Biochemist: Which surface does this antibody Fv cover on its target, DNA-directed RNA polymerase subunit Rpo11?

The target sequence is MKVEILEYNGPEIKIKVDENHTLCNLLVDEIRRDKAVVVSTYKREHPLKNEFIILIKTRAKDTKKVLKEGIERTIERLNEFLKAFESS

The starting antibody is VH: EVQLVESGGGLVQPGGSLRLSCAASGFTYTSYYTHWVRQAPGKGLEWVARINENLGIINYADSVKGRFTISADTSKNTAYLQMNSLRAEDTAVYYCARPDSYYPSYGLFYWGQGTLVTVSS VL: DIQMTQSPSSLSASVGDRVTITCRASQDVSDYLAWYQQKPGKAPKLLIYSADDLQSGVPSRFSGSGSGTDFTLTISSLQPEDFATYYCQQSWDDTYTFGQGTKVEIK

A model of the two together, with the target as the first chain:
Amino acid sequence: MKVEILEYNGPEIKIKVDENHTLCNLLVDEIRRDKAVVVSTYKREHPLKNEFIILIKTRAKDTKKVLKEGIERTIERLNEFLKAFESS
Amino acid sequence: EVQLVESGGGLVQPGGSLRLSCAASGFTYTSYYTHWVRQAPGKGLEWVARINENLGIINYADSVKGRFTISADTSKNTAYLQMNSLRAEDTAVYYCARPDSYYPSYGLFYWGQGTLVTVSS
Amino acid sequence: DIQMTQSPSSLSASVGDRVTITCRASQDVSDYLAWYQQKPGKAPKLLIYSADDLQSGVPSRFSGSGSGTDFTLTISSLQPEDFATYYCQQSWDDTYTFGQGTKVEIK
Repeated sequence: MKVEILEYNGPEIKIKVDENHTLCNLLVDEIRRDKAVVVSTYKREHPLKNEFIILIKTRAKDTKKVLKEGIERTIERLNEFLKAFESS
Repeated sequence: EVQLVESGGGLVQPGGSLRLSCAASGFTYTSYYTHWVRQAPGKGLEWVARINENLGIINYADSVKGRFTISADTSKNTAYLQMNSLRAEDTAVYYCARPDSYYPSYGLFYWGQGTLVTVSS
Repeated sequence: DIQMTQSPSSLSASVGDRVTITCRASQDVSDYLAWYQQKPGKAPKLLIYSADDLQSGVPSRFSGSGSGTDFTLTISSLQPEDFATYYCQQSWDDTYTFGQGTKVEIK
């Protein structure tokens, strides 16, 4: 997986990823739940390539930190699911 | 109801060791960050360390690096602070604290009552 | 480590006064700044997070402002229960450094 920062100015970040709809949707959905986030979305850059643009905008929060913490929450939720599965 | 309870404080000689515990209950998620914050008598708050064992994240204040080790046992919902090579300036009330589950960088929302560590010859 | 400097270190004020406490960071911390109240013998209590967001249960006379390096906590009309020590804390980097504190005393 390759991640490229196209634009960043603090409250706005645009990144390109060579992943799929599943990962992109999972990430933007989790990030959208952060109350500081105004925009969390993605689009396919080219219809024949697995290249996606993720755009995050906040009111004032740093988008690199918002993105990192959203990823961390996603990891923690998956680990909680694994833990619950293993103890059932 | 969310609760944090510290234990393990006491009197220890310089150069000695002590292990503090922070037992957490009432939290929905068991993998959250736990922080240690200390306060010397009559002094201000000093951040000491944090851990999120589930993510493999550990950070220390410069003042304790190499002497203190933070750890966690997620099965017991407990974090620990192993304090070695103790000095008089480590004398303080030690608090454990936790941020919000969704917003770990928004500050420390939950605090224990603190446990006193006294380092004196 | 990012250093946090509060001003003043202490102040005396009367009930009803408007109190202003400042906090300066040694580098840009965006709005990753929290304010705490601590009364003697008790753990700190979170008042303000994200520079200007009021924590649940905190009276509306408390407000925060600022971003970057300069931050302010304001108590619009000081009440008897507000005599305490106040701390700022940055959470921008991986170390969550506190300011040295500001003691608010009855005049």

Structural biologist: It covers a highly charged helix, from target Lys65 to Lys83, and neighboring loops carrying target Asp34, Lys35, Lys61 and Asp62. Numbering is sequential along each chain and follows no antibody scheme. All structures and binding changes here are computed by a prediction model, not measured.

Biochemist: What does heavy-chain Y103N do?

Structural biologist: This CDR-H3 tyrosine rests against target Asp34 and Lys35 and hydrogen-bonds to the Lys35 backbone. With asparagine, computed binding goes down sharply. No reliable pose emerges, so the cause is unclear.

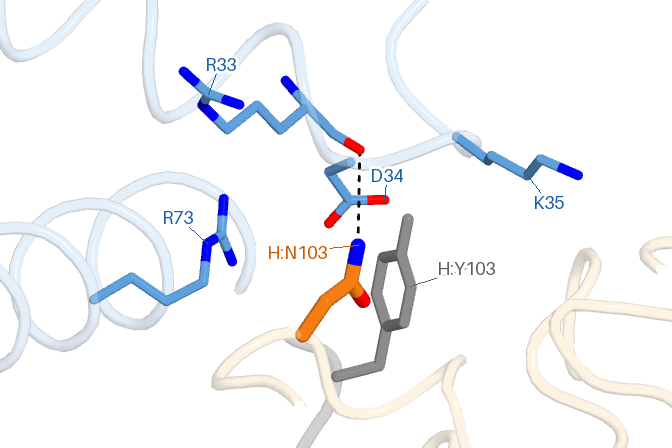
Heavy-chain Y103N near target Asp34 and Lys35, with the old side chain gray, the new one orange and target residues blue. Each close-up shows one of several predicted models, with close polar atoms joined by dashes; the text goes by what most predictions agree on, which may be fewer bonds.

Biochemist: And light-chain Y32K, in CDR-L1?

Structural biologist: The tyrosine lies against target Lys61 and Lys65. The mutation is predicted to be very damaging. The pose is uncertain, but a lysine between two others would probably be repelled.

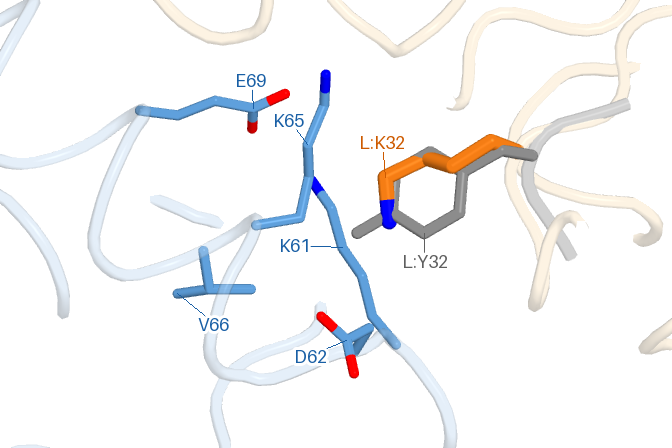
Light-chain Y32K beside target Lys61, Asp62 and Lys65.

Biochemist: What about heavy-chain L55Q?

Structural biologist: This CDR-H2 leucine sits on the target helix at Glu72, Ile75 and Glu76. Glutamine is computed to be strongly unfavorable. There is no dependable pose, though a polar amide plausibly suits the isoleucine and the glutamates' carbon stems poorly.

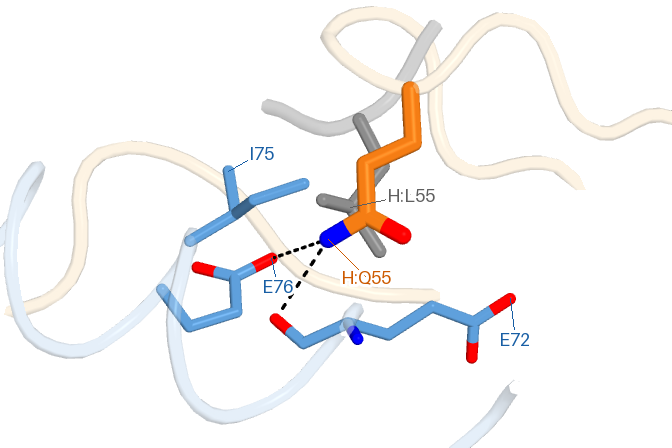
Heavy-chain L55Q with target Glu72, Ile75 and Glu76.

Biochemist: How does heavy-chain Y106F fare?

Structural biologist: This CDR-H3 tyrosine hydrogen-bonds to target Asp34 and leans on Lys61. Computed binding goes down steeply, and the antibody cannot be placed with confidence. Only the hydroxyl is removed, which suggests that its bond matters.

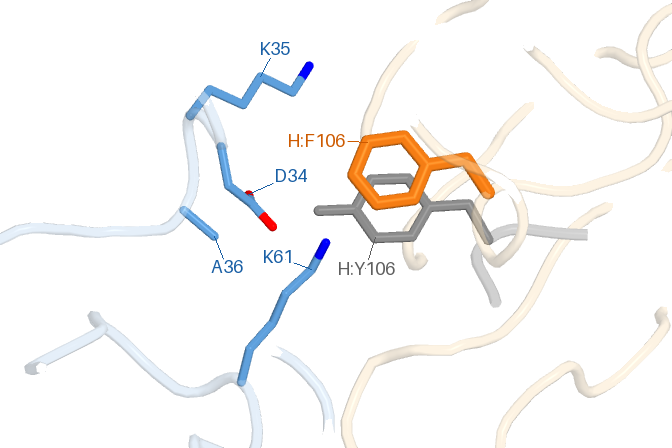
Heavy-chain Y106F near target Asp34 and Lys61.

Biochemist: And heavy-chain T30I, in CDR-H1?

Structural biologist: The threonine hydrogen-bonds to target Glu80 and Lys83. Isoleucine is predicted to be tolerated, with little change. It only grazes Glu80, so those bonds appear dispensable. The starting design remains the running best.

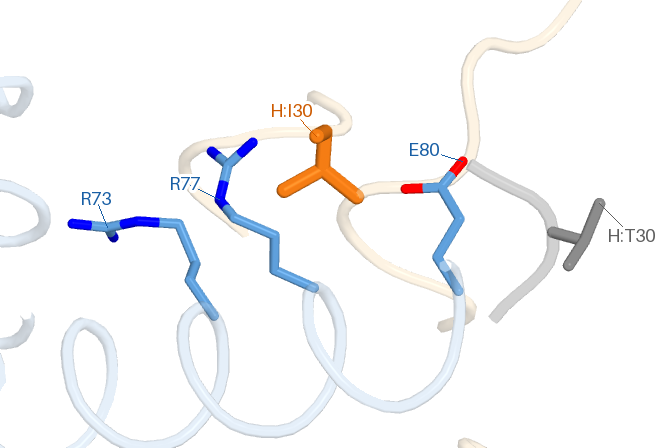
Heavy-chain T30I near target Arg77 and Glu80, with the old binder laid onto the new pose.

Biochemist: What happens with heavy-chain P104Q?

Structural biologist: This CDR-H3 proline rests on target Glu69. The mutation is predicted to be severely damaging and leaves no trustworthy pose. Glutamine may be too long for the space.

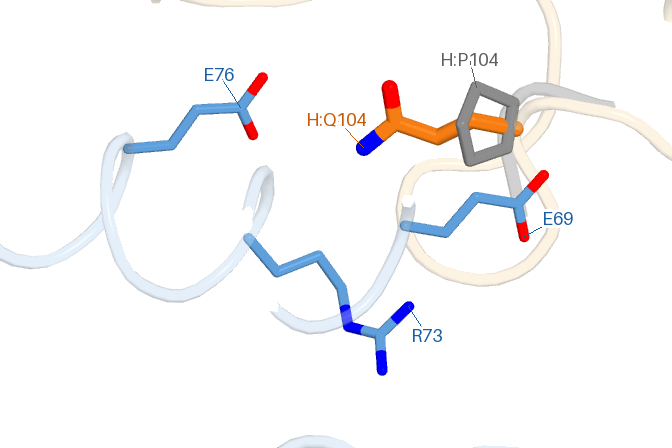
Heavy-chain P104Q with target Glu69 and Arg73.

Biochemist: And heavy-chain Y32H?

Structural biologist: This CDR-H1 tyrosine just brushes target Glu76. Computed binding goes up, and the variant becomes the running best. Histidine settles against Glu76 and Glu80 and hydrogen-bonds to the latter, so a smaller polar ring seems to suit this acidic patch. Heavy-chain Asn54 also gains a backbone hydrogen bond to target Asn79, while heavy-chain Tyr33 loses its bond to target Glu72.

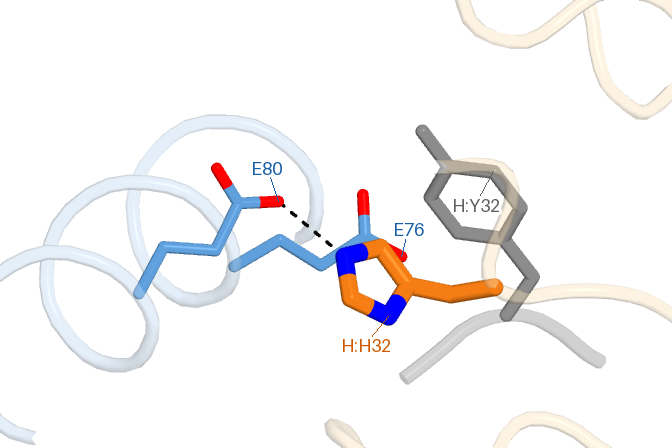
Heavy-chain Y32H beside target Glu76 and Glu80.

Biochemist: What does heavy-chain H32Y/E53P/Y102F/P104S do to that design?

Structural biologist: In the heavy chain, His32 holds those two glutamates, Glu53 has no steady contact, Tyr102 lies against target Arg73, and Pro104 now only skims target Glu69. The combination is computed to be highly unfavorable and is dropped. Undoing the histidine may contribute, but no pose is reliable and the four effects cannot be separated.

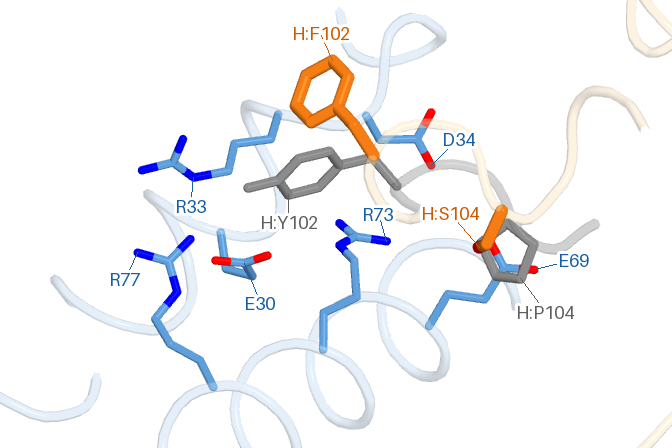
Heavy-chain Y102F/P104S near target Arg33, Glu69 and Arg73.

Biochemist: And heavy-chain S101A with light-chain Y32F/Y49I/S50V?

Structural biologist: Heavy-chain Ser101 grazes target Arg73. Light-chain Tyr32 lies against target Lys61 and Lys65, while light-chain Tyr49 and Ser50 hydrogen-bond to target Lys35 and Lys61, respectively. Computed binding goes down, so the running best stands. The phenylalanine keeps the packing, but the isoleucine hardly reaches Lys35, and the alanine and valine make no lasting contact. Light-chain Asp31 also loses its salt bridge to target Lys61. A looser hold on the lysines is a likely cause, though no single mutation can be blamed.

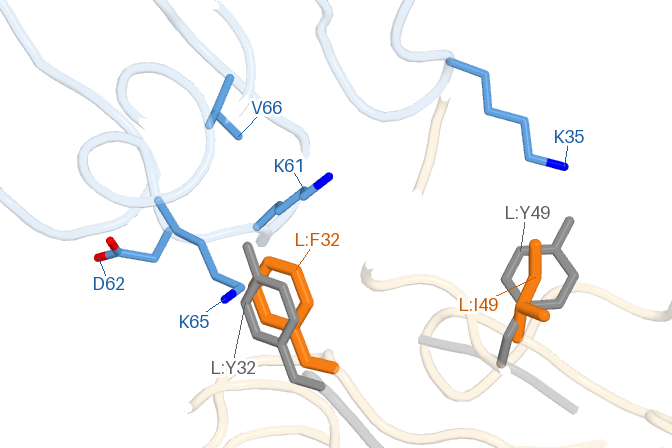
Light-chain Y32F/Y49I with target Lys35, Lys61 and Lys65.

Biochemist: How about heavy-chain Y103S?

Structural biologist: In the running best, the tyrosine touches target Asp34 and hydrogen-bonds to the Arg33 backbone. Computed binding is essentially unchanged, and the mutation is not carried forward. Serine contacts target Lys35 and bonds to its backbone, and heavy-chain Asp100 gains a salt bridge to that lysine. These may offset the lost ring and the lost bond from light-chain Tyr49. Why asparagine fares so differently is unexplained.

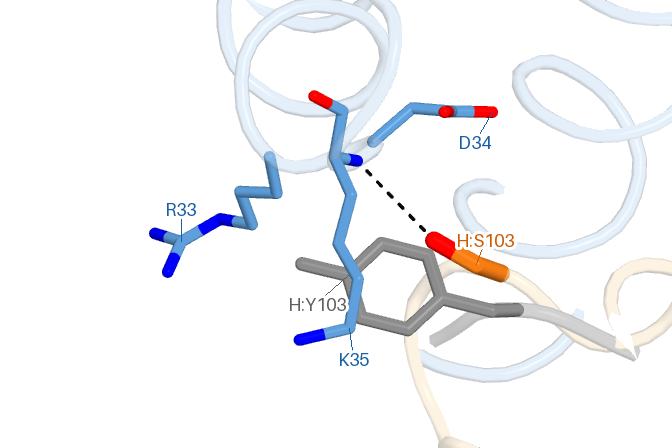
Heavy-chain Y103S beside target Arg33, Asp34 and Lys35.

Biochemist: What about heavy-chain P104S/S105Y/F109Y with light-chain W92E?

Structural biologist: Heavy-chain Pro104 skims target Glu69, heavy-chain Ser105 hydrogen-bonds to it, and heavy-chain Phe109 has no steady contact. Light-chain Trp92, in CDR-L3, covers target Asp62 and Lys65 and bonds to that lysine through its backbone. The set is predicted to be advantageous and joins the running best.

The new serine bonds to target Glu69 through both side chain and backbone. Heavy-chain Tyr105 reaches target Asp34, Ala36 and Lys61, hydrogen-bonding to the aspartate. Heavy-chain Tyr109 still has no steady partner, and light-chain Glu92 keeps just the backbone bond. Pairing hydroxyls with carboxylates plausibly helps, but the credit belongs to the whole set.

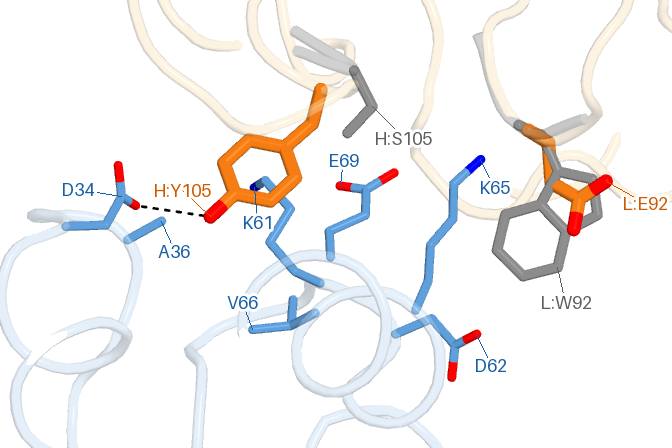
Heavy-chain S105Y and light-chain W92E with target Asp34, Lys61, Lys65 and Glu69.

Biochemist: And heavy-chain S104R on that background?

Structural biologist: The serine hydrogen-bonds to target Glu69. With arginine, computed binding goes down a long way. Arginine does form a salt bridge with Glu69, but the serine's bonds disappear, as does a backbone bond from light-chain Ser91 to target Lys65. As with glutamine, length may be the problem, even with a complementary charge.

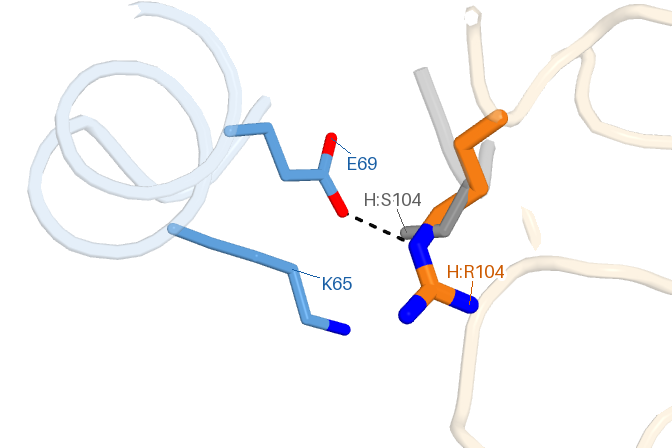
Heavy-chain S104R near target Lys65 and Glu69.

Biochemist: What does light-chain S50A do?

Structural biologist: This CDR-L2 serine hydrogen-bonds to target Lys61. Alanine is computed to be strongly unfavorable. It makes no steady contact, and heavy-chain Ser104 and Tyr105 each lose a bond, to target Glu69 and Asp34 respectively. Releasing the lysine with nothing in exchange may unsettle CDR-H3.

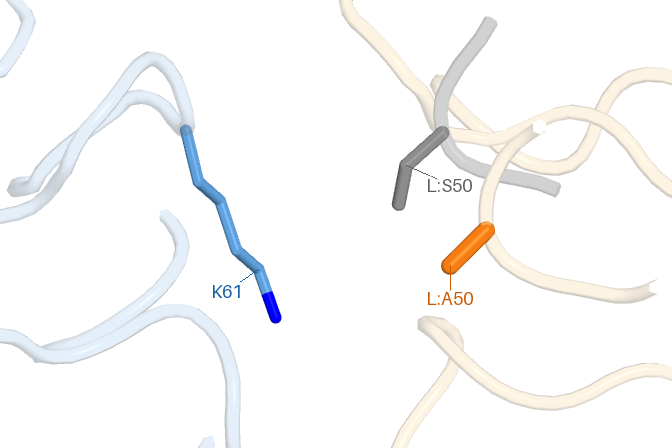
Light-chain S50A beside target Lys61.

Biochemist: And heavy-chain Y103T?

Structural biologist: The tyrosine now nestles against target Asp34, Val66, Glu69 and Gly70. Threonine is predicted to be very damaging. It finds no stable contact, the pose shifts, and heavy-chain Asn54 loses its bonds to target Asn79. Since serine is tolerated on an earlier background, the ring is not always needed, but threonine apparently offers no substitute contact.

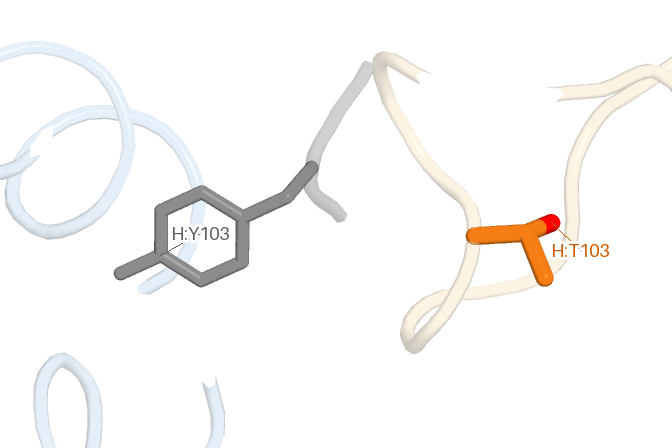
Heavy-chain Y103T, with the old binder laid onto the new pose and no target residue close enough to draw.

Biochemist: How does light-chain S50W fare?

Structural biologist: It replaces the serine that bonds to target Lys61. Computed binding goes up, making this the running best. Tryptophan lies against target Ala36, Lys61 and Val66, and its backbone hydrogen-bonds to the lysine. Unlike alanine or valine, it seems large enough to reach this nonpolar patch. Heavy-chain Tyr105 trades packing at target Asp34 and Ala36 for Lys65, and heavy-chain Tyr33 regains its bond to target Glu72.

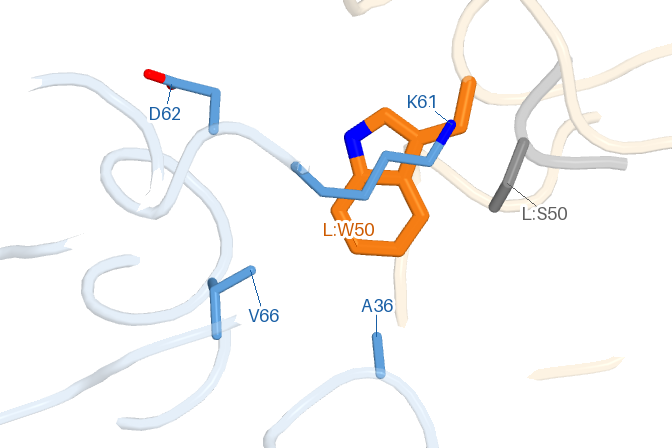
Light-chain S50W with target Ala36, Lys61 and Val66.

Biochemist: What does heavy-chain Y106F do in this setting?

Structural biologist: The tyrosine here both touches and hydrogen-bonds to target Asp34. The mutation is again computed to be highly unfavorable. Phenylalanine has no persistent contact, which strengthens the inference that the hydroxyl anchors this residue to the aspartate.

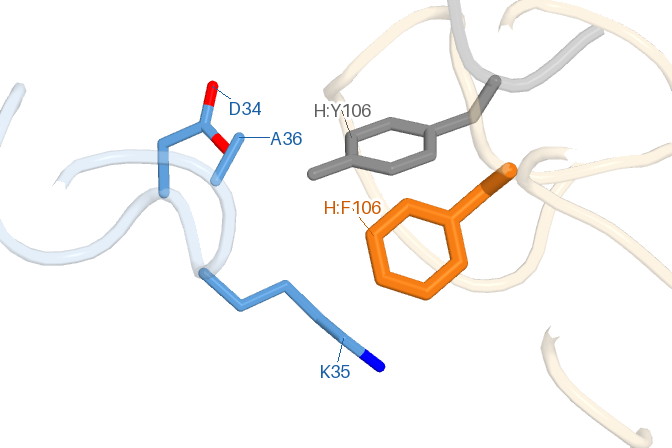
Heavy-chain Y106F near target Asp34, Lys35 and Ala36.

Biochemist: And light-chain D31Y?

Structural biologist: This CDR-L1 aspartate hydrogen-bonds to the backbone of target Asp62, despite their like charges. Computed binding goes down markedly. Tyrosine leans on target Lys61 instead, and heavy-chain His32 and Tyr33 lose their bonds to the helix. The backbone bond may be worth more than relief from the repulsion.

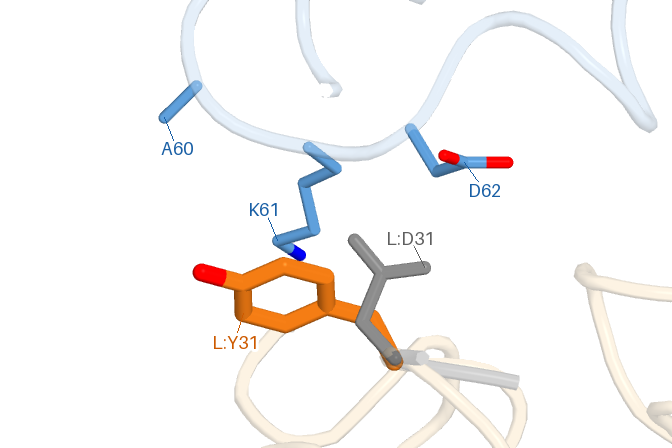
Light-chain D31Y beside target Lys61 and Asp62.

Biochemist: What about heavy-chain Y105E?

Structural biologist: The tyrosine hydrogen-bonds to target Asp34 and lies along Lys65, Val66 and Glu69. Glutamate is predicted to be severely damaging. No credible pose results, probably because the ring's packing is lost and a negative charge lands between two target carboxylates.

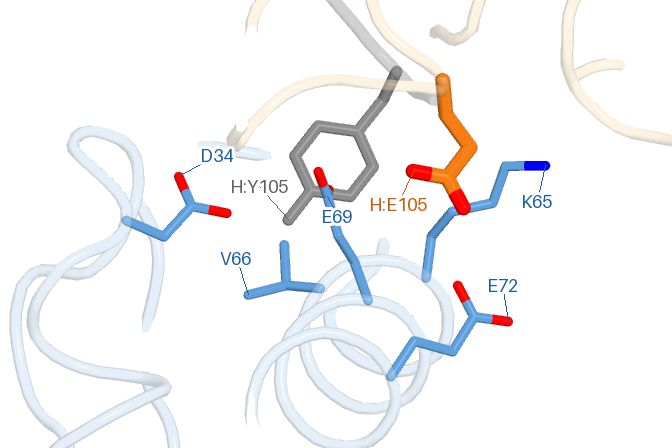
Heavy-chain Y105E with target Asp34, Lys65, Val66 and Glu69.

Biochemist: Which design is best overall?

Structural biologist: The one carrying heavy-chain Y32H/P104S/S105Y/F109Y and light-chain S50W/W92E. Its computed binding is far above that of the start, and its interface is confidently predicted.

Its sequence is VH: EVQLVESGGGLVQPGGSLRLSCAASGFTYTSHYTHWVRQAPGKGLEWVARINENLGIINYADSVKGRFTISADTSKNTAYLQMNSLRAEDTAVYYCARPDSYYSYYGLYYWGQGTLVTVSS VL: DIQMTQSPSSLSASVGDRVTITCRASQDVSDYLAWYQQKPGKAPKLLIYWADDLQSGVPSRFSGSGSGTDFTLTISSLQPEDFATYYCQQSEDDTYTFGQGTKVEIK

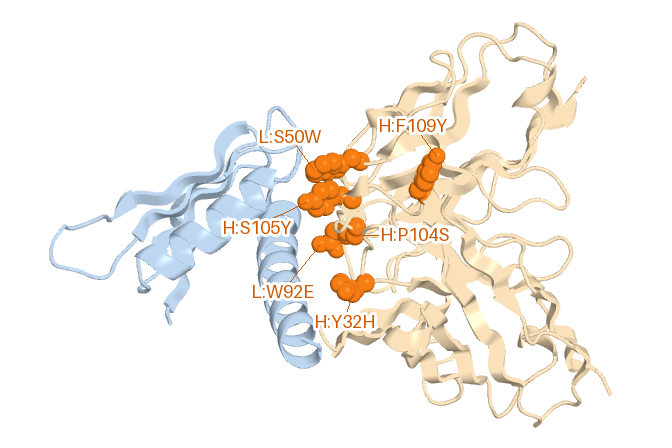
The whole final complex, with the target pale blue, the binder pale orange and side chains that differ from the start as orange spheres.

Biochemist: So what does this target want from a binder?

Structural biologist: The predictions favor neutral hydrogen-bond donors facing its acids: heavy-chain Tyr105 and Tyr106 at target Asp34, a small heavy-chain Ser104 at target Glu69, and heavy-chain His32 at target Glu80. They also favor nonpolar packing among the charges, with heavy-chain Leu55 on target Ile75, light-chain Trp50 over target Ala36, Lys61 and Val66, and the ring of light-chain Tyr32 along target Lys65. Light-chain Asp31 is worth keeping, apparently for its bond to the target backbone.

In the heavy chain, they disfavor long side chains at 104, an acid at 105, losing the hydroxyl at 106, glutamine at 55, and asparagine or threonine at 103. In the light chain, they argue against a positive charge at 32 and against a small nonpolar residue at 50 that leaves target Lys61 out of reach.